Our target is a DUF6916 domain-containing protein from an unclassified Sphingomonas.

Here is its sequence: MIDTLTADSFEPHLNTPFAINVEGQEEVLTLVEIERYKASGDNRAPFALTFHGSLTDAMYESQMLPLDHGDMGRLDIFVSPFGRNADGTYRYHAVFN

And here is the starting minibinder: QLLWDPKKLSKEDAIKDVKKYVRHIKKVPPNFRDVYKKRLEEKKEMFKLSEDEYEEIIKELDQ

This is the structural model for those sequences.
């Protein structure tokens, strides 16, 4: 099955929660930013997402995470930590190309 | 292993994690390099990587 998600697919869901779909995990990743890049050739235009986590004493390592979103359903997204917010939660970067 | 305790994170594990990110993003055309370099600089700060460690990772992205 070909993944047809684009930056426009995520645009309506800014500031909404993407729940970690792993048993025993209570964390939610909130989508806070979408960055768009110019396409190369016939490929889908690349884009990147920034998520804010909700935990303050733990950070996800770079990995493919299964996420559930109320409107988009189940998504497998590679996320990578890159910063810590003032409130102690972490920021995560995901790239789609 | 989904989660790290940030207080227990070793430098070696941090470096491995940033390299995993670099390998993931190497599929992106080179004209996006400045955007990813910003995120890599933020990772350097967060993980407290040395300049030598950071430059090695950056060189890998350029190949």
């Amino acid at each position: 099955m070909i993944d047809t998600l684009t930056a426009d697919s995520f645009e309506p869901h800014l500031n909404t929660p993407f729940a970690i779909n792993v048993e025993g995990q209570e964390e939610v990743l909130t989508l806070v930013e979408i960055e768009r890049y110019k396409a190369s050739g016939d490929n889908r235009a690349p884009f990147a997402l920034t998520f804010h986590g909700s935990l303050t004493d733990a950070m996800y390592e770079s990995q493919m995470l299964p996420l559930d979103h109320g409107d988009m359903g189940r998504l497998d997204i590679f996320v990578s930590p890159f910063g810590r917010n003032a409130d102690g939660t972490y920021r995560y970067h995901a790239v789609f190309n | 292993q989904l989660l790290w305790d940030p207080k227990k994170l070793s430098k070696e594990d941090a470096i491995k994690d940033v390299k995993k990110y670099v390998r993931h993003i190497k599929k992106v055309p080179p004209n996006f390099r400045d955007v990813y370099k910003k995120r890599l600089e933020e990772k350097k700060e967060m993980f407290k990587l040395s300049e030598d460690e950071y430059e090695e990772i950056i060189k890998e992205l350029d190949q």

Nothing here is measured; every structure and every effect on binding is a prediction.

We begin with D17G, E42S and K43Q, which together give a large predicted loss. Glycine gives up the side-chain hydrogen bonds from the binder's first helix to target S62, and may also loosen that helix. On the second helix, S42 still touches target F82, and Q43 keeps the lysine's hydrogen bonds but lacks its charge. The starting design remains our baseline.

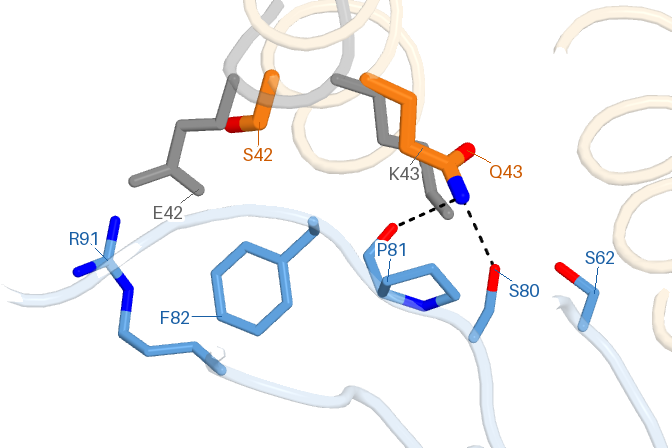
K43Q and E42S near target S80, P81 and F82, with old side chains gray, new ones orange and target residues blue. The close-ups each come from a single predicted structure, whose polar contacts are dashed; the discussion ignores those that don't recur across predictions.

Next, L3F and D5R, in the binder's N-terminal loop, leave predicted affinity about the same. The leucine lay against target L55, A58 and Y60; with phenylalanine, the binder shifts and bonds through its backbone to target Q63. Position 5 only grazes the target either way. We keep neither change.

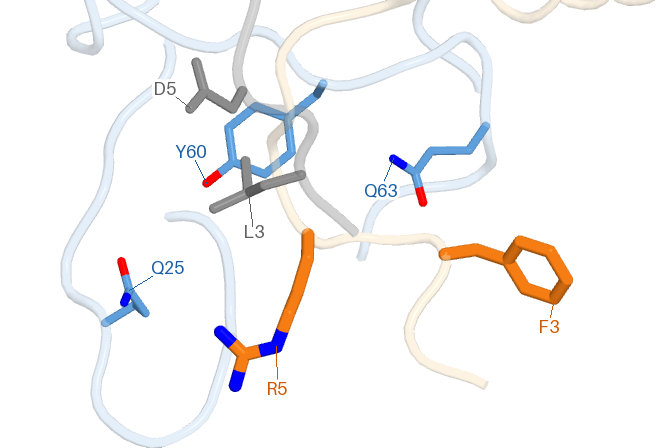
L3F and D5R near target Q25, Y60 and Q63, with the old binder overlaid on the new pose.

With L3R and D17N, predicted affinity rises. The arginine still rests on target A58 and Y60 and adds a hydrogen bond to Y60. The asparagine preserves the bonds to target S62 while removing a negative charge beside target E61. Either could contribute, and both enter the baseline.

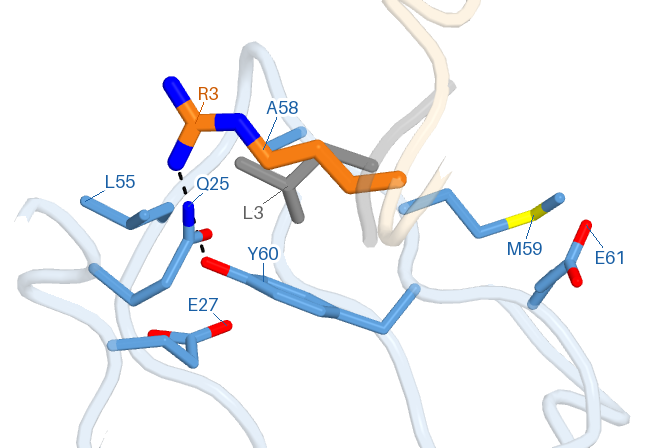
L3R among target L55, A58 and Y60.

K20N, R39V and K43L are expected to reduce affinity sharply. Binder positions 20 and 39 lose their salt bridges to target E61 and E33, respectively. Leucine at 43 has no polar tip, so the hydrogen bonds to target S80 and the P81 backbone go too. This variant alone cannot tell us which loss matters.

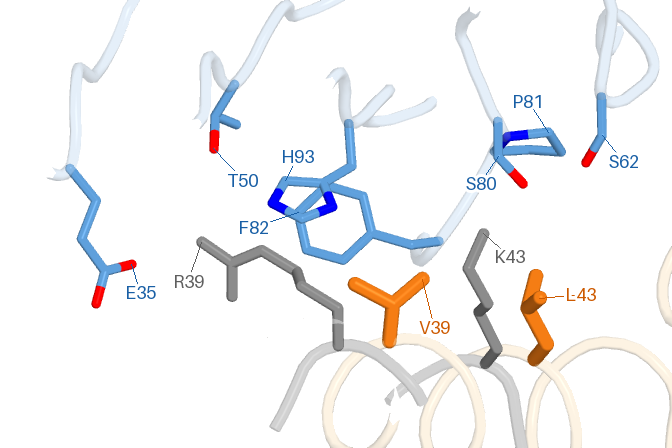
R39V and K43L facing target S80, P81, F82 and H93.

Now take K20R and N31R, a pair predicted to be very damaging. Binder R20 keeps the salt bridge to target E61 but no longer leans on S62, while position 31 stays at the fringe. Binder Y21 also loses its packing against target H93. These modest differences don't readily explain so large a drop.

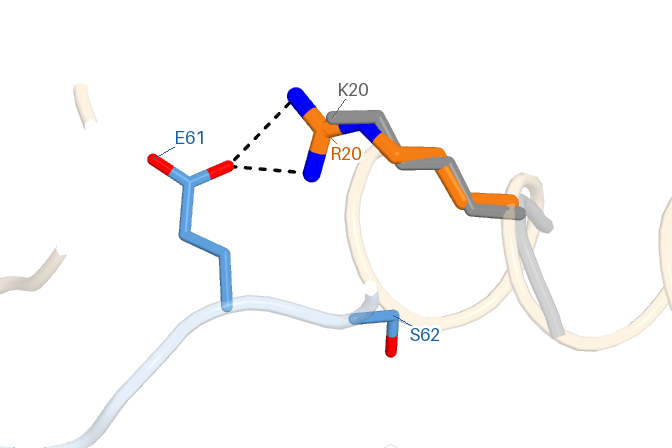
K20R beside target E61 and S62.

W4F with N17D is predicted to be tolerated, with no clear gain. Binder F4 keeps the tryptophan's backbone pairing with target M59, and D17 still bonds to target S62, though it puts a negative charge back near E61. That hints that the earlier gain owed more to binder R3, unless F4 is compensating here. The baseline stands.

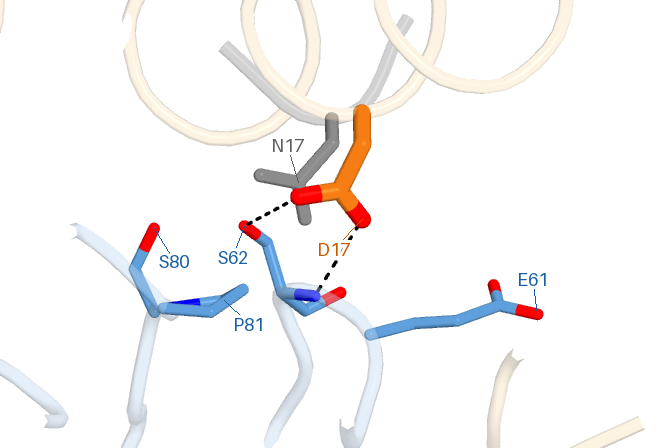
N17D next to target E61, S62 and P81.

For K43V and M46S, predicted affinity falls steeply. Valine still touches target F82 but cannot supply the lysine's hydrogen bonds. The methionine spread across target P81, F82, G83 and Y90, a patch that serine hardly reaches. Both replacements are probably too short for this face of the target's sheet.

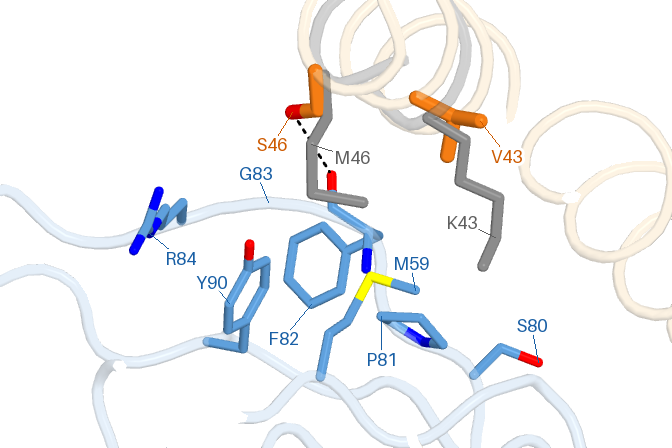
M46S and K43V over target S80, P81, F82 and Y90.

In the loop between the binder's helices, P29A and F32L bring a predicted gain. Alanine meets target N97, where proline had no lasting contact. Leucine gives up target K38, A39 and S40, keeps P46 and also reaches N97. Binder V28 and N31 now hydrogen-bond to that same residue, suggesting that the loop settles better around the target's C-terminus. We carry both changes forward.

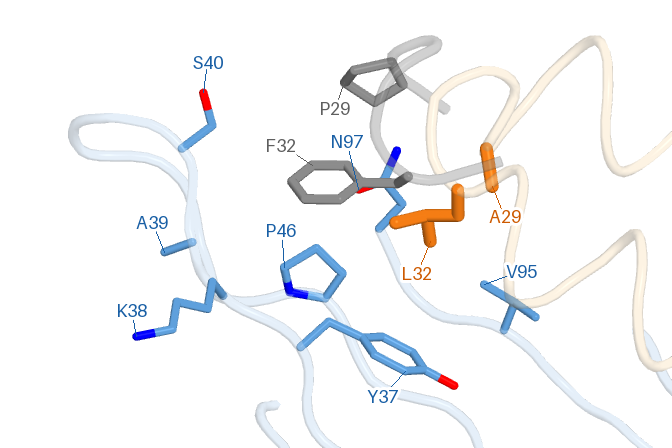
F32L and P29A near target K38, P46 and N97.

Q1I and H24W are expected to hurt considerably. Isoleucine finds a hydrophobic patch at target V22, Y60, L65 and P66 that glutamine did not use, but binder L2 loses its hold on target V22, Q25 and Y60. The neighbors may be competing for one surface. Tryptophan, like the histidine before it, sits on target F78.

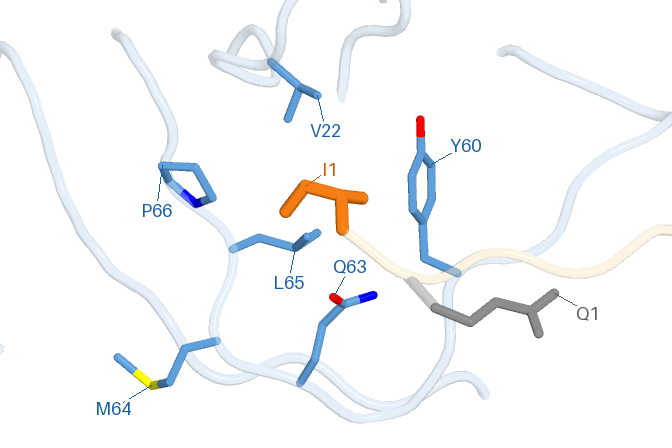
Q1I near target V22, Y60, L65 and P66, with the old binder overlaid on the new pose.

Combining N17R and H24L gives a large predicted loss. This variant cannot be placed reliably on the target, so we have only the old contacts to go on. Binder N17 was closely hydrogen-bonded to target S62, and binder H24 lay on target F78. A long arginine may not fit the asparagine's niche.

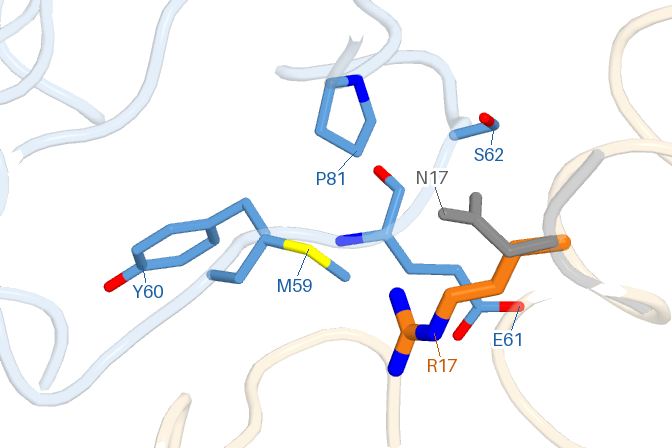
N17R near target E61, S62 and P81, with the variant superimposed on the earlier pose.

D5E and K20T are expected to reduce affinity. Binder position 5 only brushes target D57, before and after. The likelier cause is the short, neutral threonine, which touches target S62 but replaces none of the lysine's interaction with E61.

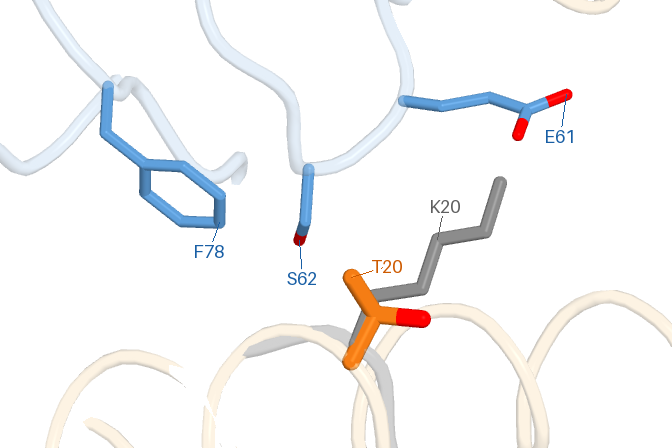
K20T with target E61, S62 and F78.

With N31D, L32H and E42W, predicted affinity falls a long way. Binder positions 31 and 32 both let go of target N97, losing a hydrogen bond and a packing contact, respectively. Tryptophan stays on target F82 and finds no new partner for its bulk. The result fits a role for the N97 contacts, without isolating it.

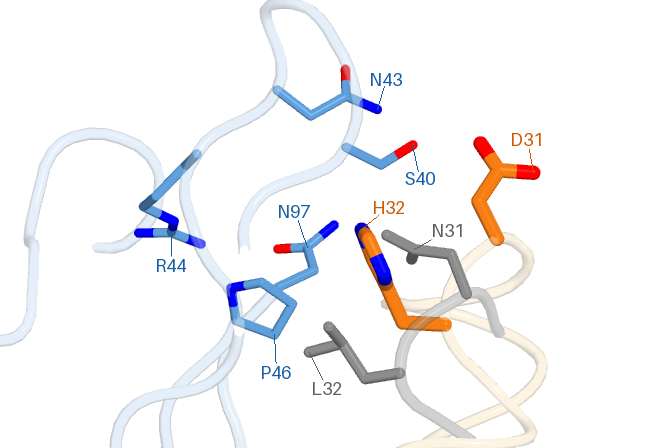
L32H and N31D near target P46 and N97, with the old binder overlaid on the new pose.

Next come W4F, K20N and R39V, together predicted to be advantageous. Phenylalanine maintains the backbone pairing with target M59, and asparagine swaps the salt bridge to target E61 for a hydrogen bond. Valine loses a hydrogen bond to target H93 but still nestles against it and F82, while binder E42 gains a salt bridge to target R91. All three changes join the baseline. Recall that K20N and R39V fared badly alongside K43L; suspicion now falls on that leucine, although the background also differs.

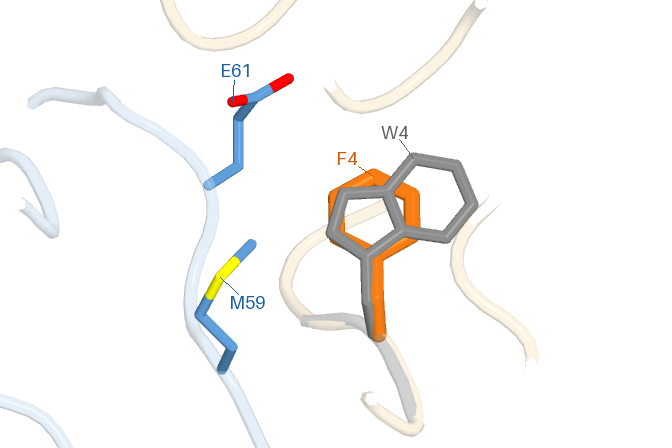
W4F beside target M59 and E61.

R3L and F4W restore two starting residues and are predicted to be highly damaging. No dependable placement emerges, so we cannot inspect new contacts. We can say that leucine is unable to make the arginine's side-chain hydrogen bonds to target Q25 and Y60.

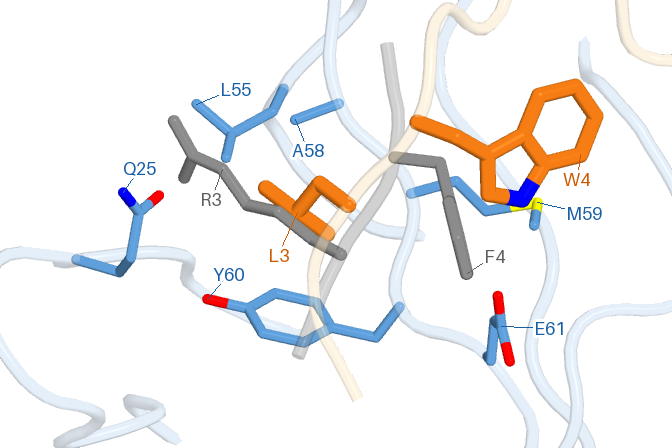
R3L and F4W near target Q25, M59, Y60 and E61.

Pair R3L with P6V instead, and the predicted loss is again large, with the binding geometry uncertain. The proline rested on target D57, A58 and Y90 and may have stiffened the binder's loop, but we cannot separate its role from the arginine's.

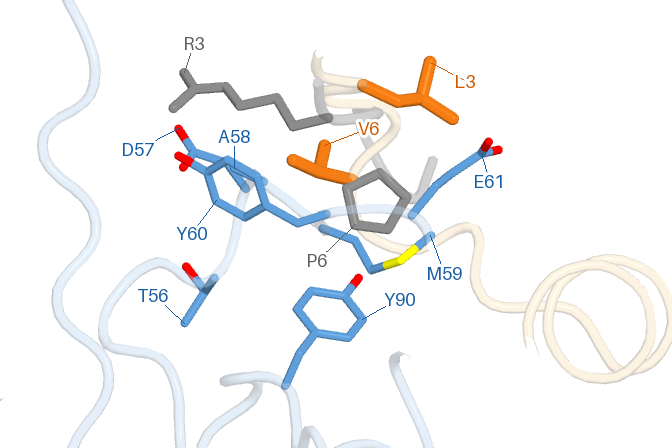
R3L and P6V near target D57, A58, Y60 and Y90.

R3L with V35I is expected to hurt badly. Leucine lies against target L55, A58, M59 and Y60 without the arginine's hydrogen bonds, and binder N17 and N20 lose theirs to target E61. Isoleucine touches target Y37 just as valine did. R3L is the common thread in these three variants, which strongly suggests that this baseline depends on the arginine.

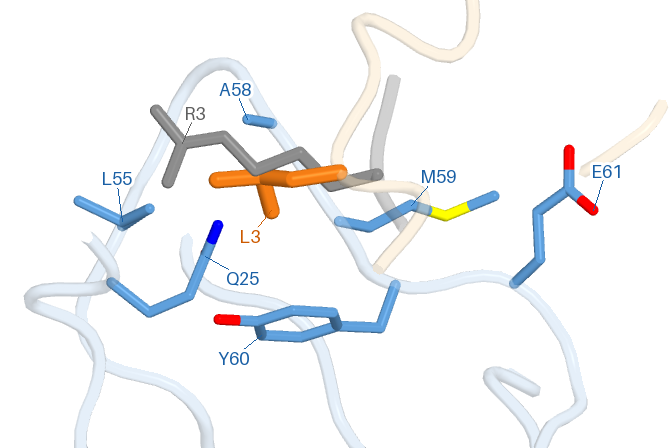
R3L with target Q25, L55, A58 and Y60.

Under L2Y, L32Q and M46L, predicted affinity falls sharply. Tyrosine adds contacts with target V22 and L65, and leucine at 46 adds target M59. But glutamine at 32 loses target N97, and binder R3 loses its bond to target Q25. Broader packing, then, does not guarantee a better prediction.

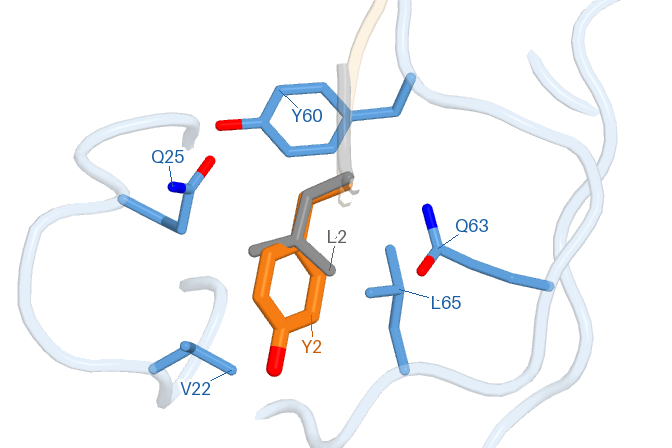
L2Y among target V22, Q25, Y60 and L65.

F4K, N20D and Y21F produce a large predicted loss. Lysine preserves the backbone pairing with target M59. Aspartate loses the hydrogen bond to target E61, plausibly through charge repulsion, and phenylalanine lacks the hydroxyl that bonded to target H93. Polar contacts from binder L2 and R3 disappear as well, so the blame may be shared.

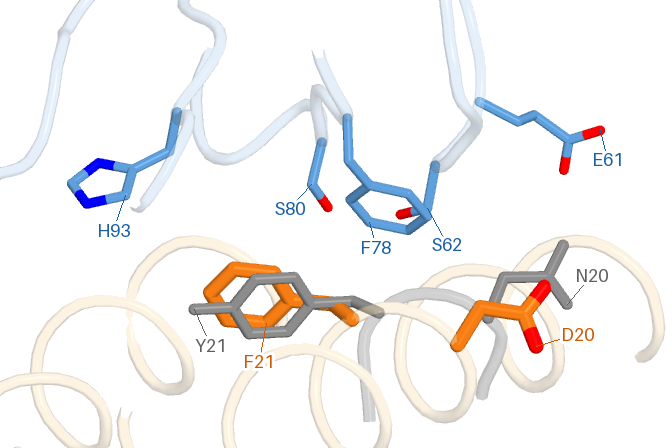
Y21F and N20D near target E61, S80 and H93.

The best design therefore carries L3R, W4F, D17N, K20N, P29A, F32L and R39V, for a large predicted gain over the start.

Its sequence is: QLRFDPKKLSKEDAIKNVKNYVRHIKKVAPNLRDVYKKVLEEKKEMFKLSEDEYEEIIKELDQ

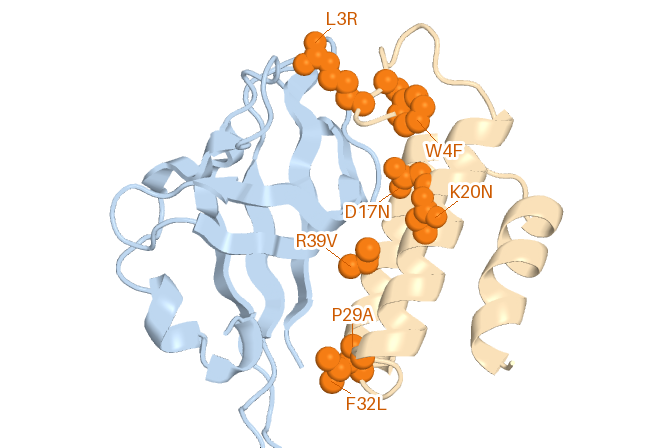
The whole final complex, with the target pale blue, the binder pale orange and side chains that differ from the start as orange spheres.

So what does this target want? Because the changes came in groups, single-residue preferences are inferences. In the binder's N-terminal loop, the predictions favor backbone pairing from positions 2 and 4 to target E61 and M59, with an arginine between them reaching target Q25 and Y60. On the first helix, they favor hydrogen-bonding side chains: asparagines at 17 and 20 for target S62 and E61, and tyrosine at 21 for target H93. In the connecting loop, they favor alanine at 29, asparagine at 31 and leucine at 32, gathered around target N97.

On the second helix, the predictions favor lysine at 43, bonded to target S80 and the P81 backbone, and a long hydrophobic side chain such as methionine at 46, covering target F82 and Y90. Valine suffices at 39, with glutamate at 42 pairing with target R91. They argue against shortening binder positions 43 and 46, returning to leucine at 3, placing an acid at 20, or adding bulk at the expense of existing hydrogen bonds.